Target, a homeobox domain-containing protein from Vairimorpha necatrix: MNNFLDDNTLAEALFGLIKLKKENKRYKPRSYTQVKEYVLFHTYERVQWPSLNLVEDLSVLLDLNINSIKWWFQKKRRNMTPEERKNKNCDDVDRKYLLYLYKWANVLNSEKK

Starting antibody Fv: VH: QVQLLESGAELARPGASVKLSCKASGYTFTYYGMQWVRQRPGQGLEWIGAIELYTGTIRYSQKFKGKATLTADTSSSTASMQLSSLASEDSAVYYCARTSPDNDYWGQGTSVTVSS VL: DIQMTQSPSSLSASLGGKVTITCKANQDIFEFLAWYQHKPGKGPRLLIYYADSLESGISSRFSGSGSGRDYSFSISNLEPEDAATYYCLQRDSTSHTFGGGTKLEIK

Predicted structure:
Amino acid sequence: MNNFLDDNTLAEALFGLIKLKKENKRYKPRSYTQVKEYVLFHTYERVQWPSLNLVEDLSVLLDLNINSIKWWFQKKRRNMTPEERKNKNCDDVDRKYLLYLYKWANVLNSEKK
Amino acid sequence: QVQLLESGAELARPGASVKLSCKASGYTFTYYGMQWVRQRPGQGLEWIGAIELYTGTIRYSQKFKGKATLTADTSSSTASMQLSSLASEDSAVYYCARTSPDNDYWGQGTSVTVSS
Amino acid sequence: DIQMTQSPSSLSASLGGKVTITCKANQDIFEFLAWYQHKPGKGPRLLIYYADSLESGISSRFSGSGSGRDYSFSISNLEPEDAATYYCLQRDSTSHTFGGGTKLEIK
Repeated sequence: MNNFLDDNTLAEALFGLIKLKKENKRYKPRSYTQVKEYVLFHTYERVQWPSLNLVEDLSVLLDLNINSIKWWFQKKRRNMTPEERKNKNCDDVDRKYLLYLYKWANVLNSEKK
Repeated sequence: QVQLLESGAELARPGASVKLSCKASGYTFTYYGMQWVRQRPGQGLEWIGAIELYTGTIRYSQKFKGKATLTADTSSSTASMQLSSLASEDSAVYYCARTSPDNDYWGQGTSVTVSS
Repeated sequence: DIQMTQSPSSLSASLGGKVTITCKANQDIFEFLAWYQHKPGKGPRLLIYYADSLESGISSRFSGSGSGRDYSFSISNLEPEDAATYYCLQRDSTSHTFGGGTKLEIK
């Protein structure tokens, strides 16, 4: 797949990252691994079966390859109970929420400079 | 089902310390933070601090630095707050809450009464 | 810590009406603002996060807006259950700050 992100999605993600950098310059995260896991987990809580577009947005936001993200979600779904499968969270996840979640994770995973 | 069960009411003398606990169930404890909030009689809500279990980061409002100490025990899924050097101004209802970017779960509140 | 000024401190309104509450920060908080409902005998309830985003399961009668230092919260089509004290909370710094609260009474 030579374009797992379309040009508009990539441009919007890049603009989001630039804006996020400016907003978060006051904090330095202790570990970007923990930021990435936090974002993936809280995205999973809203959407257990992410669309390709969502996976592509996560790939750009978190600097992770698409296959790693797909396997992360598959691994989480293996532990779902039958009750959890029936009561899926129907909340939508858009780029505004992803950027907010990323900023939130950076604040929580940071020391004040 | 997410539940936060707070410890029982406390009666303390000025100068003493108390330790309040908040036992969590129904979710992965180490993926969330636990915040603490109080409400004095006739007053608004005051944010005390939070402990972020996935990083070990502990945050306090300036007012409660030195007054409150936050800890957590992941083996029992319990967050705790110790309040030291108690004064009558510390009489309040204290809440724990699971910190999340877009939803919260709150304990029932623990009453602390400091008698002079 | 960031200071939050919330107004009004109390208000009364009629069923079916609309109310608006404001919070002002003493510095930019970059939309890291939440709105809470608090009723006696219960823990606070999150309504709005990130200035204008509704928590799952919260009625669309609640709304939030604002940016920078200035934020607003509104309740439309007031119902008896809306009688409560409402608080803003800034979440931009590592220490959070509640506003002073607004007690809403329904006539």

Every structure and binding outcome here is a computational prediction, and none comes from an assay. Numbering is sequential along each chain. Binder residues are marked heavy or light, and all others belong to the target.

The site is mainly two helical stretches. One presents Tyr38, Phe41, His42, Glu45 and Arg46, chiefly to the heavy chain. The other presents Lys96, Tyr97, Tyr100, Lys103, Trp104 and Leu108 across both chains. Each design is made from and compared with the incumbent, the best design so far.

Design 1 makes heavy Y54F and heavy T57I. Heavy Tyr54 rests against Gln34 and Tyr38, with a backbone hydrogen bond to Gln34, while heavy Thr57 only grazes Arg30, Leu108 and Ser110. The predicted change in binding is a large increase, and this becomes the incumbent. Heavy Phe54 keeps the old contacts and adds Glu37, and heavy Ile57 lies against Arg30 and Asn109. Hydrogen bonds appear from heavy Tyr31 to Glu37 and from heavy Arg59 to the backbone of Val107 and Leu108. Shedding hydroxyls may let the loop settle closer, though neither mutation can be credited alone.

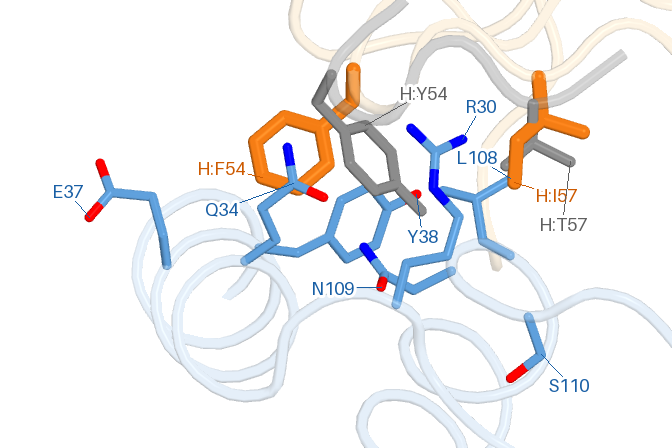
Heavy Y54F and T57I, with old side chains in gray, new ones in orange, and target residues including Arg30, Gln34, Tyr38 and Asn109 in blue. These views use one predicted model apiece and draw its polar contacts as dashes; only those that persist from model to model count as bonds in the text.

Design 2 makes heavy T55R. The threonine contacts Asn109 and has a backbone hydrogen bond to Arg30. As a result of the mutation, predicted affinity falls sharply, and the incumbent stays. The complex has no reliable pose, so new contacts cannot be read. A positive charge near Arg30 may be unwelcome.

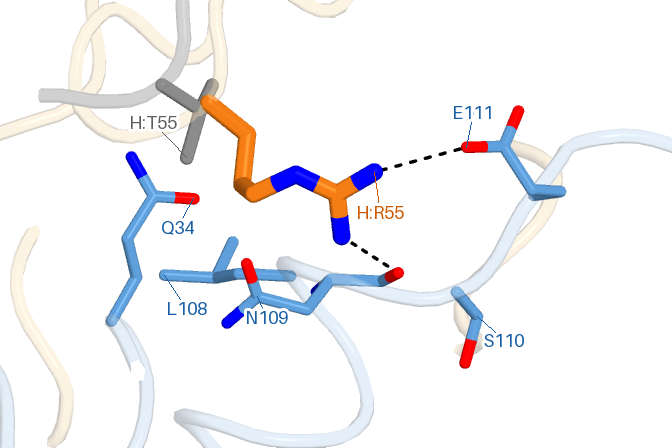
Heavy T55R with target Gln34, Leu108 and Asn109.

Design 3 makes heavy E52S, shortening a glutamate that leans on Leu108. The outcome: a worse predicted binder, not kept. The serine hardly reaches Leu108, and light Phe32 loses contact with Trp104. The glutamate's methylene groups probably supply packing that serine cannot.

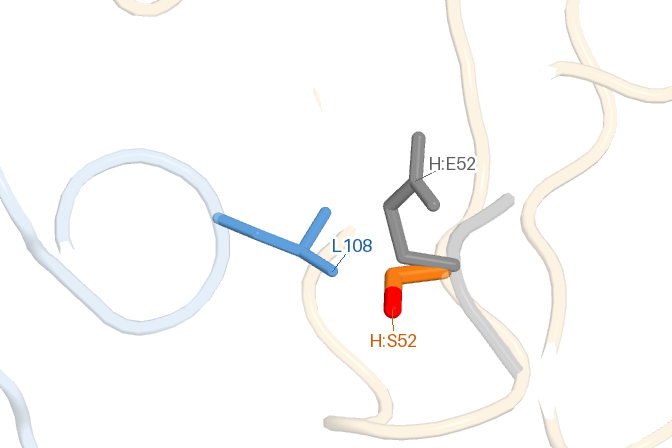
Heavy E52S with target Leu108.

Design 4 pairs heavy F54H with light D52G. Heavy Phe54 covers Gln34, Glu37 and Tyr38, and light Asp52 forms a salt bridge with Lys96. The computed binding change is a decrease, so both are dropped. The histidine only brushes Gln34 and Tyr38, the glycine makes no lasting contact, and heavy Tyr31 loses its bond to Glu37. Looser packing, the missing charge pair or both could be responsible.

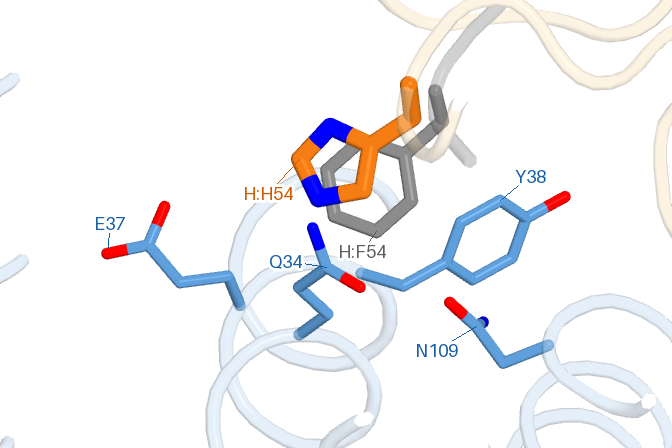
Heavy F54H with target Gln34, Glu37 and Tyr38.

Design 5 makes light D52M alone, replacing the partner of Lys96. As a result, modelled affinity drops steeply, and the incumbent stands. Methionine scarcely meets the lysine, and hydrogen bonds from heavy Phe54 and heavy Arg59 disappear too. The salt bridge may help seat the whole Fv, though the contacts leave unclear why the glycine design suffers less.

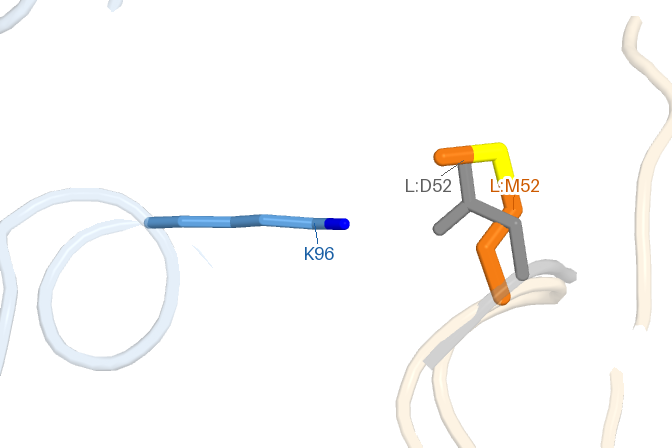
Light D52M with target Lys96.

Design 6 makes light Y50Q in CDR-L2. The tyrosine lies against Lys96 and Tyr100 and hydrogen-bonds to Lys103. Light Y50Q: a much worse binder by prediction, and discarded. No dependable pose emerges. Glutamine can still form hydrogen bonds, so the broad ring is probably what is missed.

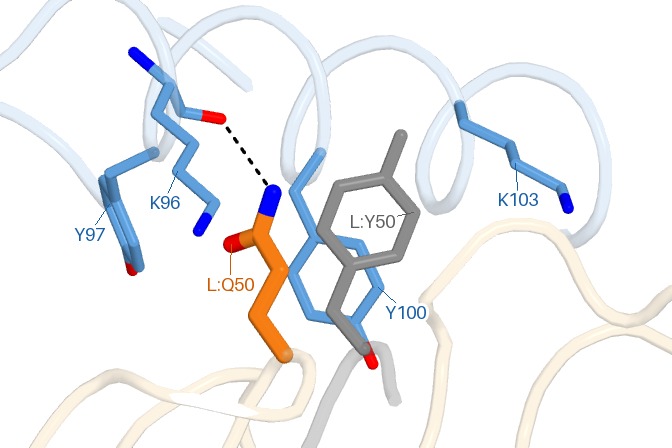
Light Y50Q with target Lys96, Tyr100 and Lys103.

Design 7 combines light F30E, Y49W and D52Q. Light Phe30 touches Arg26, light Tyr49 touches Tyr100, and light Asp52 pairs with Lys96. The expected change in binding is a large decrease, and none is retained. The tryptophan reaches both Tyr97 and Tyr100, but the glutamate merely skims Lys113 and the glutamine Lys96. Light Asp92 also loses its salt bridge to Arg26. Removing the charge at light 52 is a plausible cause, as in design 5, but is not isolated here.

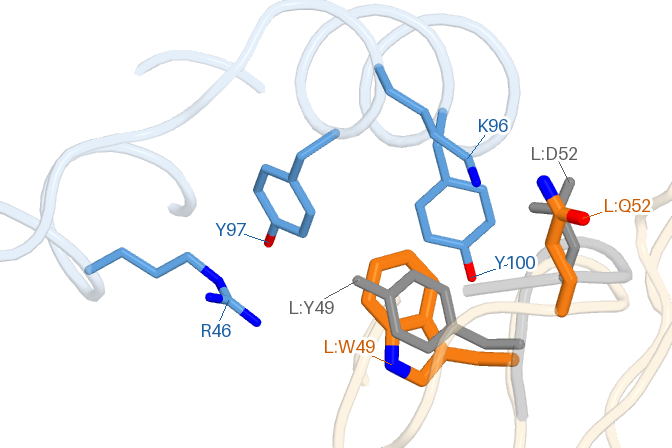
Light Y49W and D52Q with target Lys96, Tyr97 and Tyr100.

Design 8 makes light Y49E, at the framework tyrosine that contacts Tyr100. With this mutation, predicted affinity decreases greatly, and the incumbent remains. The binder cannot be placed with confidence. A carboxylate is costly to bury and is likely a poor substitute for a ring against this aromatic patch.

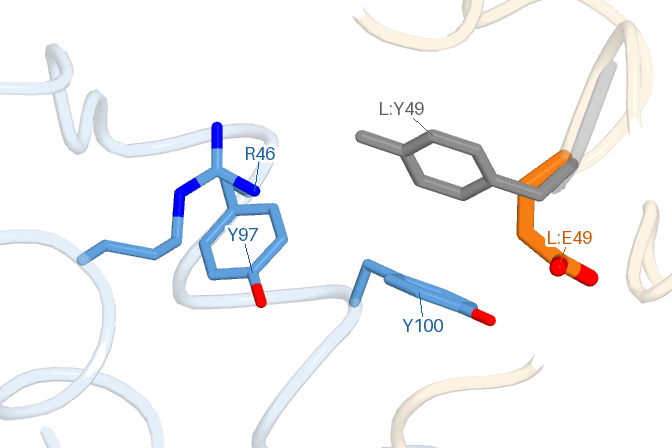
Light Y49E laid onto the incumbent's pose, with target Arg46, Tyr97 and Tyr100.

Design 9 joins light Y50Q to light D92M. The tyrosine contacts Lys96, Tyr100 and Lys103, and the aspartate pairs with Arg26. The pair: a far worse predicted binder, set aside. Light Gln50 retains only Tyr100, light Met92 grazes Val107, and heavy Arg59 loses its bonds to the target backbone. Since light Y50Q fares badly alone, the methionine's share is uncertain.

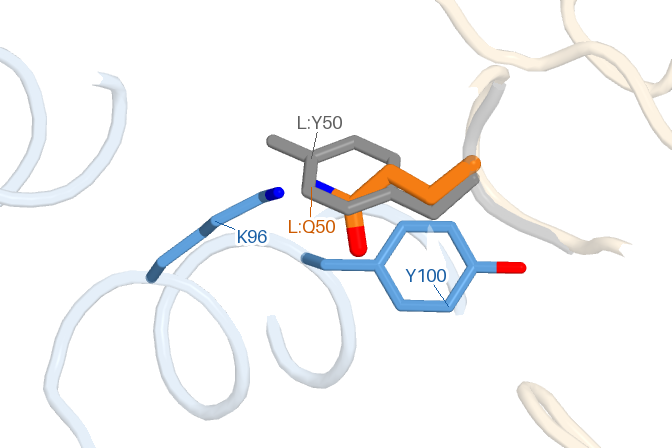
Light Y50Q with target Lys96 and Tyr100, the old binder laid onto the new pose.

Design 10 makes heavy Y31S, heavy Y32K and light T94I. Together the CDR-H1 tyrosines cover Phe41 and hydrogen-bond to Glu37, His42 and Glu45, while light Thr94 touches Lys112. The modelled binding change is a large loss, leaving the incumbent in place. The pose is too uncertain to interpret. Taking both rings away from Phe41 is a likely cost, though the three mutations cannot be separated.

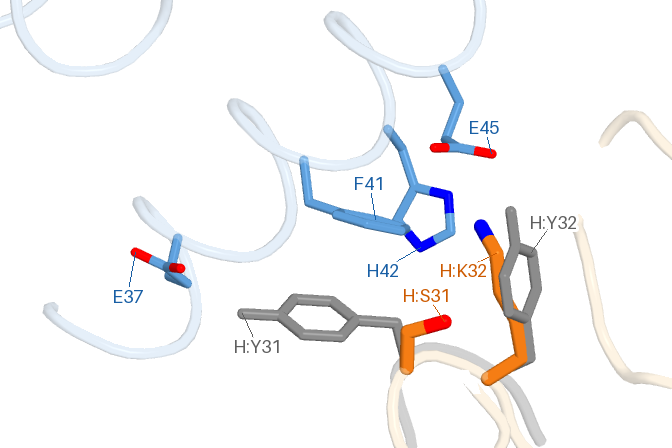
Heavy Y31S and Y32K laid onto the incumbent's pose, with target Glu37, Phe41, His42 and Glu45.

Design 11 makes heavy S100G in CDR-H3, where the serine just brushes Trp104. As a result, predicted affinity increases, and this becomes the incumbent. Glycine makes only glancing contact with Tyr38 and Trp104, which does not explain the gain. Its small size or backbone freedom may ease the fit of neighbouring heavy Pro101.

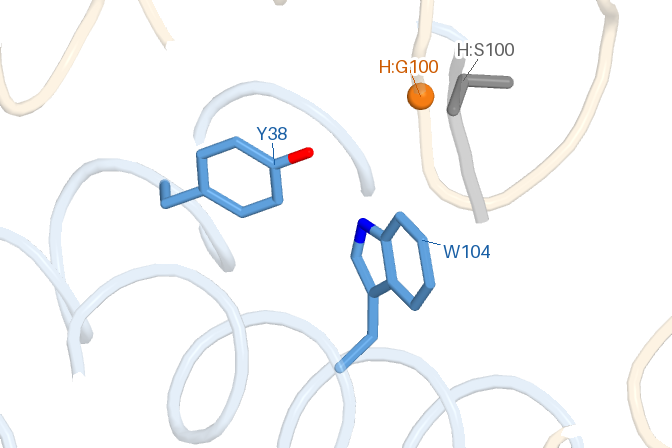
Heavy S100G with target Tyr38 and Trp104.

Design 12 makes heavy T55F, light D92Y and light T94S. Heavy Thr55 contacts Asn109, light Asp92 bonds to Arg26 and Tyr27, and light Thr94 now only skims Lys112. The trio: a better predicted binder, and the new incumbent. Heavy Phe55 spans Gln34, Tyr38, Ala105, Leu108, Asn109 and Lys112, while heavy Ile57 leaves Arg30 for Leu108, Glu111 and Lys112. Light Ser94 gains a backbone hydrogen bond to Glu111. Light Tyr92 only grazes Val107, giving up the bonds to Arg26 and Tyr27. A ring bridging both helical stretches plausibly outweighs that loss, but no design tests it alone.

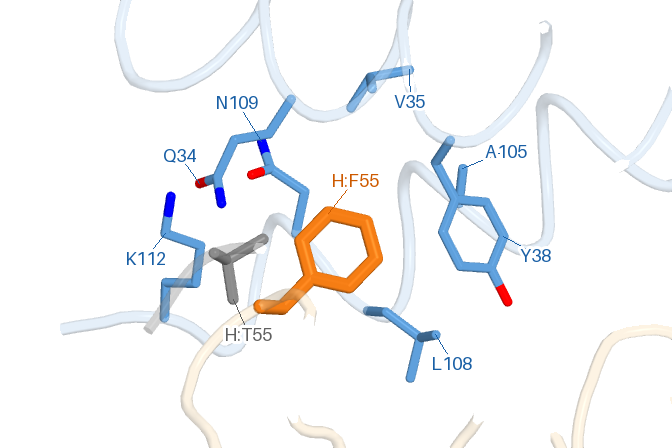
Heavy T55F with target Gln34, Tyr38, Ala105, Leu108, Asn109 and Lys112.

Design 13 makes heavy T28P, Y31E and P101R. Heavy Thr28 touches Phe41, and heavy Tyr31 engages Glu37, Phe41 and His42. Heavy Pro101 nestles among His42, Tyr100, Leu101 and Trp104, with a backbone hydrogen bond to Tyr100. The computed change in binding is a steep decrease, and all three are dropped. There is no trustworthy pose. An arginine in a largely nonpolar pocket and an acid beside Glu37 are both suspects.

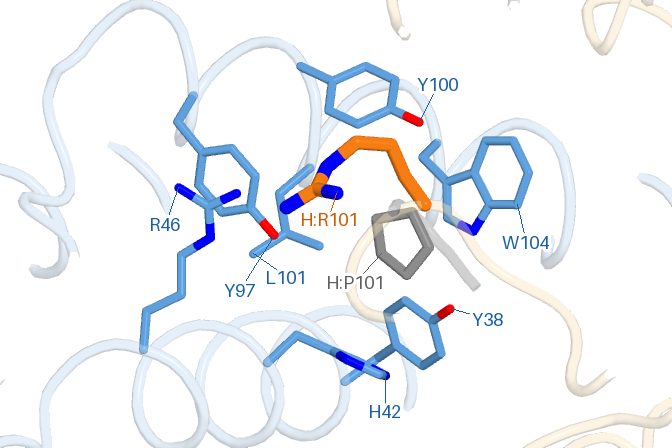
Heavy P101R laid onto the incumbent's pose, with target His42, Tyr100, Leu101 and Trp104.

Design 14 makes heavy Y32K and G100F. The tyrosine rests on Phe41 and His42 and bonds to Glu45, and the glycine lightly touches Tyr38 and Trp104. As a result of the pair, expected affinity falls heavily, and the incumbent stays. The lysine keeps the packing and forms a salt bridge with Glu45. The phenylalanine meets Tyr100 and Trp104, but heavy Pro101 loses its hold on both. The added bulk seems to displace the proline, at a cost the new contacts do not repay.

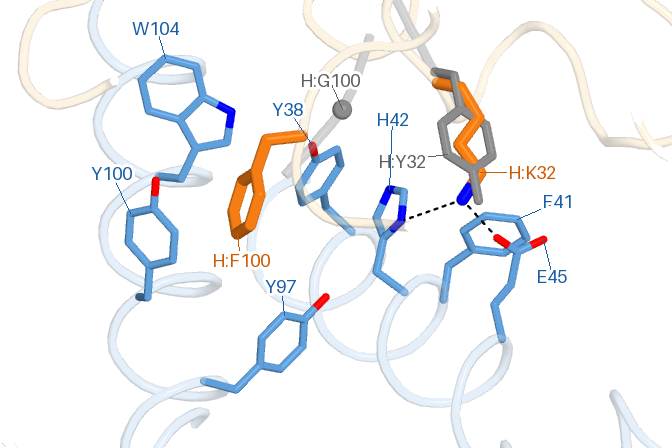
Heavy Y32K and G100F with target Phe41, His42, Glu45, Tyr100 and Trp104.

Design 15 makes heavy F54S, P101F and D102S. Heavy Phe54 covers Gln34, Glu37 and Tyr38, heavy Pro101 occupies the pocket by Tyr100, and heavy Asp102 forms a salt bridge with Arg46 and a hydrogen bond with Tyr97. Together: a much weaker modelled binder, not carried forward. Heavy Ser54 keeps only Tyr38, and heavy Ser102 scarcely reaches either partner. Heavy Phe101 finds nonpolar contacts but lacks the backbone bond to Tyr100. Any of these losses may contribute.

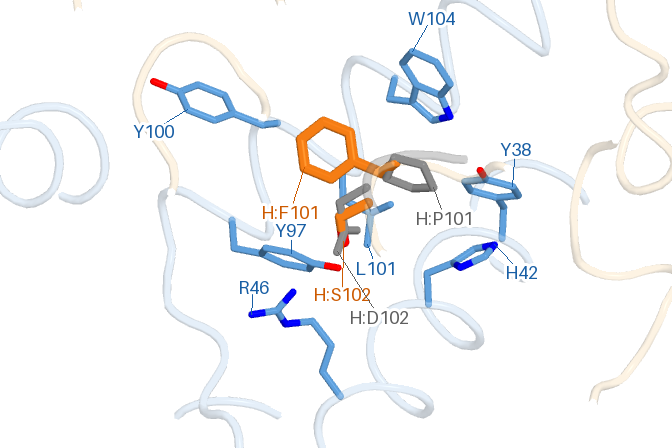
Heavy P101F and D102S with target Arg46, Tyr97, Tyr100 and Trp104.

Design 16 makes heavy D102E and light S56Y. The aspartate holds Arg46 and Tyr97, and the serine is at the edge of contact with Asp91. The predicted binding change is essentially none, so the incumbent is retained. Glutamate reproduces the aspartate's interactions, and the tyrosine stays peripheral. Charge appears to matter more than length at heavy 102.

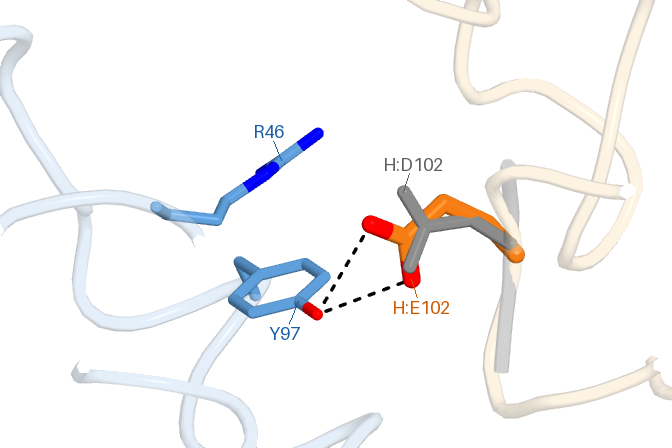
Heavy D102E with target Arg46 and Tyr97.

Design 17 makes heavy Y32V, I57M and D102E. The tyrosine engages Phe41, His42 and Glu45, the isoleucine Leu108, Glu111 and Lys112, and the aspartate Arg46 and Tyr97. With these mutations, computed affinity decreases, and none is kept. Methionine and glutamate preserve their positions' contacts, whereas valine keeps only Phe41. Heavy Arg98 picks up a salt bridge with Glu45, and heavy Phe55 loses Ala105. The missing tyrosine is the likeliest cause, though it is not isolated.

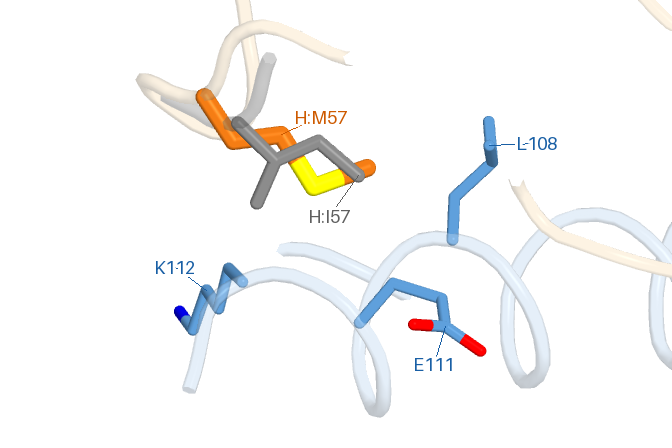
Heavy I57M with target Leu108, Glu111 and Lys112.

Design 18 makes light S94K, where the serine has a backbone hydrogen bond to Glu111. Light S94K: no appreciable change in predicted binding, and the incumbent stands. Lysine lies against Glu111 without forming a salt bridge, apparently trading one modest contact for another.

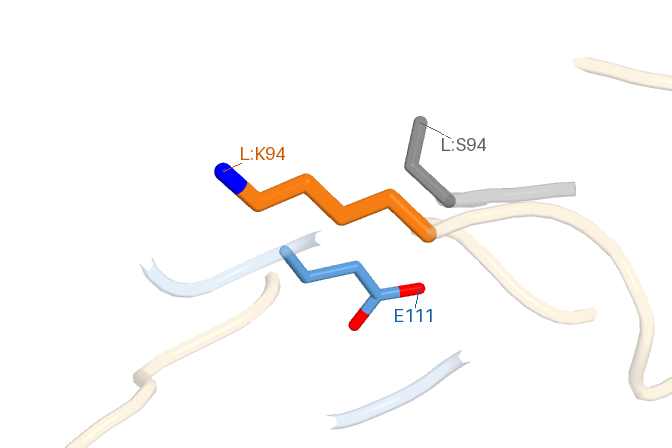
Light S94K with target Glu111.

The best overall is design 12, predicted to bind far better than the start. It carries heavy Y54F, T55F, T57I and S100G with light D92Y and T94S.

Its sequence: VH: QVQLLESGAELARPGASVKLSCKASGYTFTYYGMQWVRQRPGQGLEWIGAIELFFGIIRYSQKFKGKATLTADTSSSTASMQLSSLASEDSAVYYCARTGPDNDYWGQGTSVTVSS VL: DIQMTQSPSSLSASLGGKVTITCKANQDIFEFLAWYQHKPGKGPRLLIYYADSLESGISSRFSGSGSGRDYSFSISNLEPEDAATYYCLQRYSSSHTFGGGTKLEIK

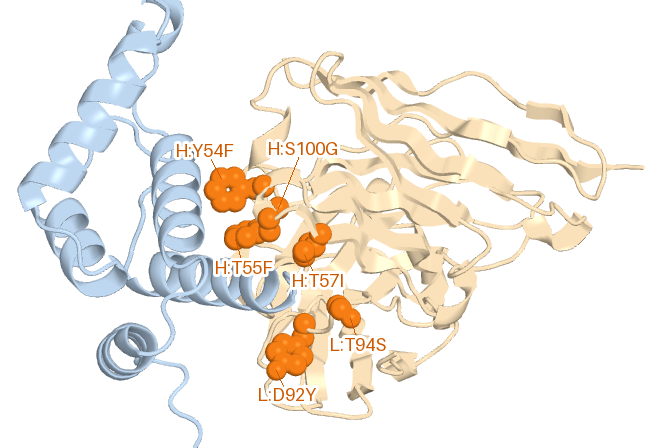
The whole final complex, with the target in pale blue, the binder in pale orange and side chains that differ from the start as orange spheres.

Against this target, the predictions favor a compact CDR-H3 surrounded by aromatic rings. At the centre they favor glycine at heavy 100 and proline at heavy 101, the latter seated against target Tyr100, Leu101 and Trp104. Tyrosines suit heavy 31 and 32 over target Phe41, and light 49 and 50 over target Tyr100. In CDR-H2, they favor enough length at heavy 52 to reach Leu108, phenylalanines at heavy 54 and 55, and a nonpolar side chain at heavy 57, although support for the last three comes from combined mutations. Two acids complete the interface: aspartate at light 52 for Lys96, and aspartate or glutamate at heavy 102 for Arg46. Light 56 and 94 appear more tolerant.

The predictions disfavor removing those acids, exchanging the interface rings for smaller or charged side chains, placing arginine at heavy 55, and crowding heavy 100 or 101 with bulky residues.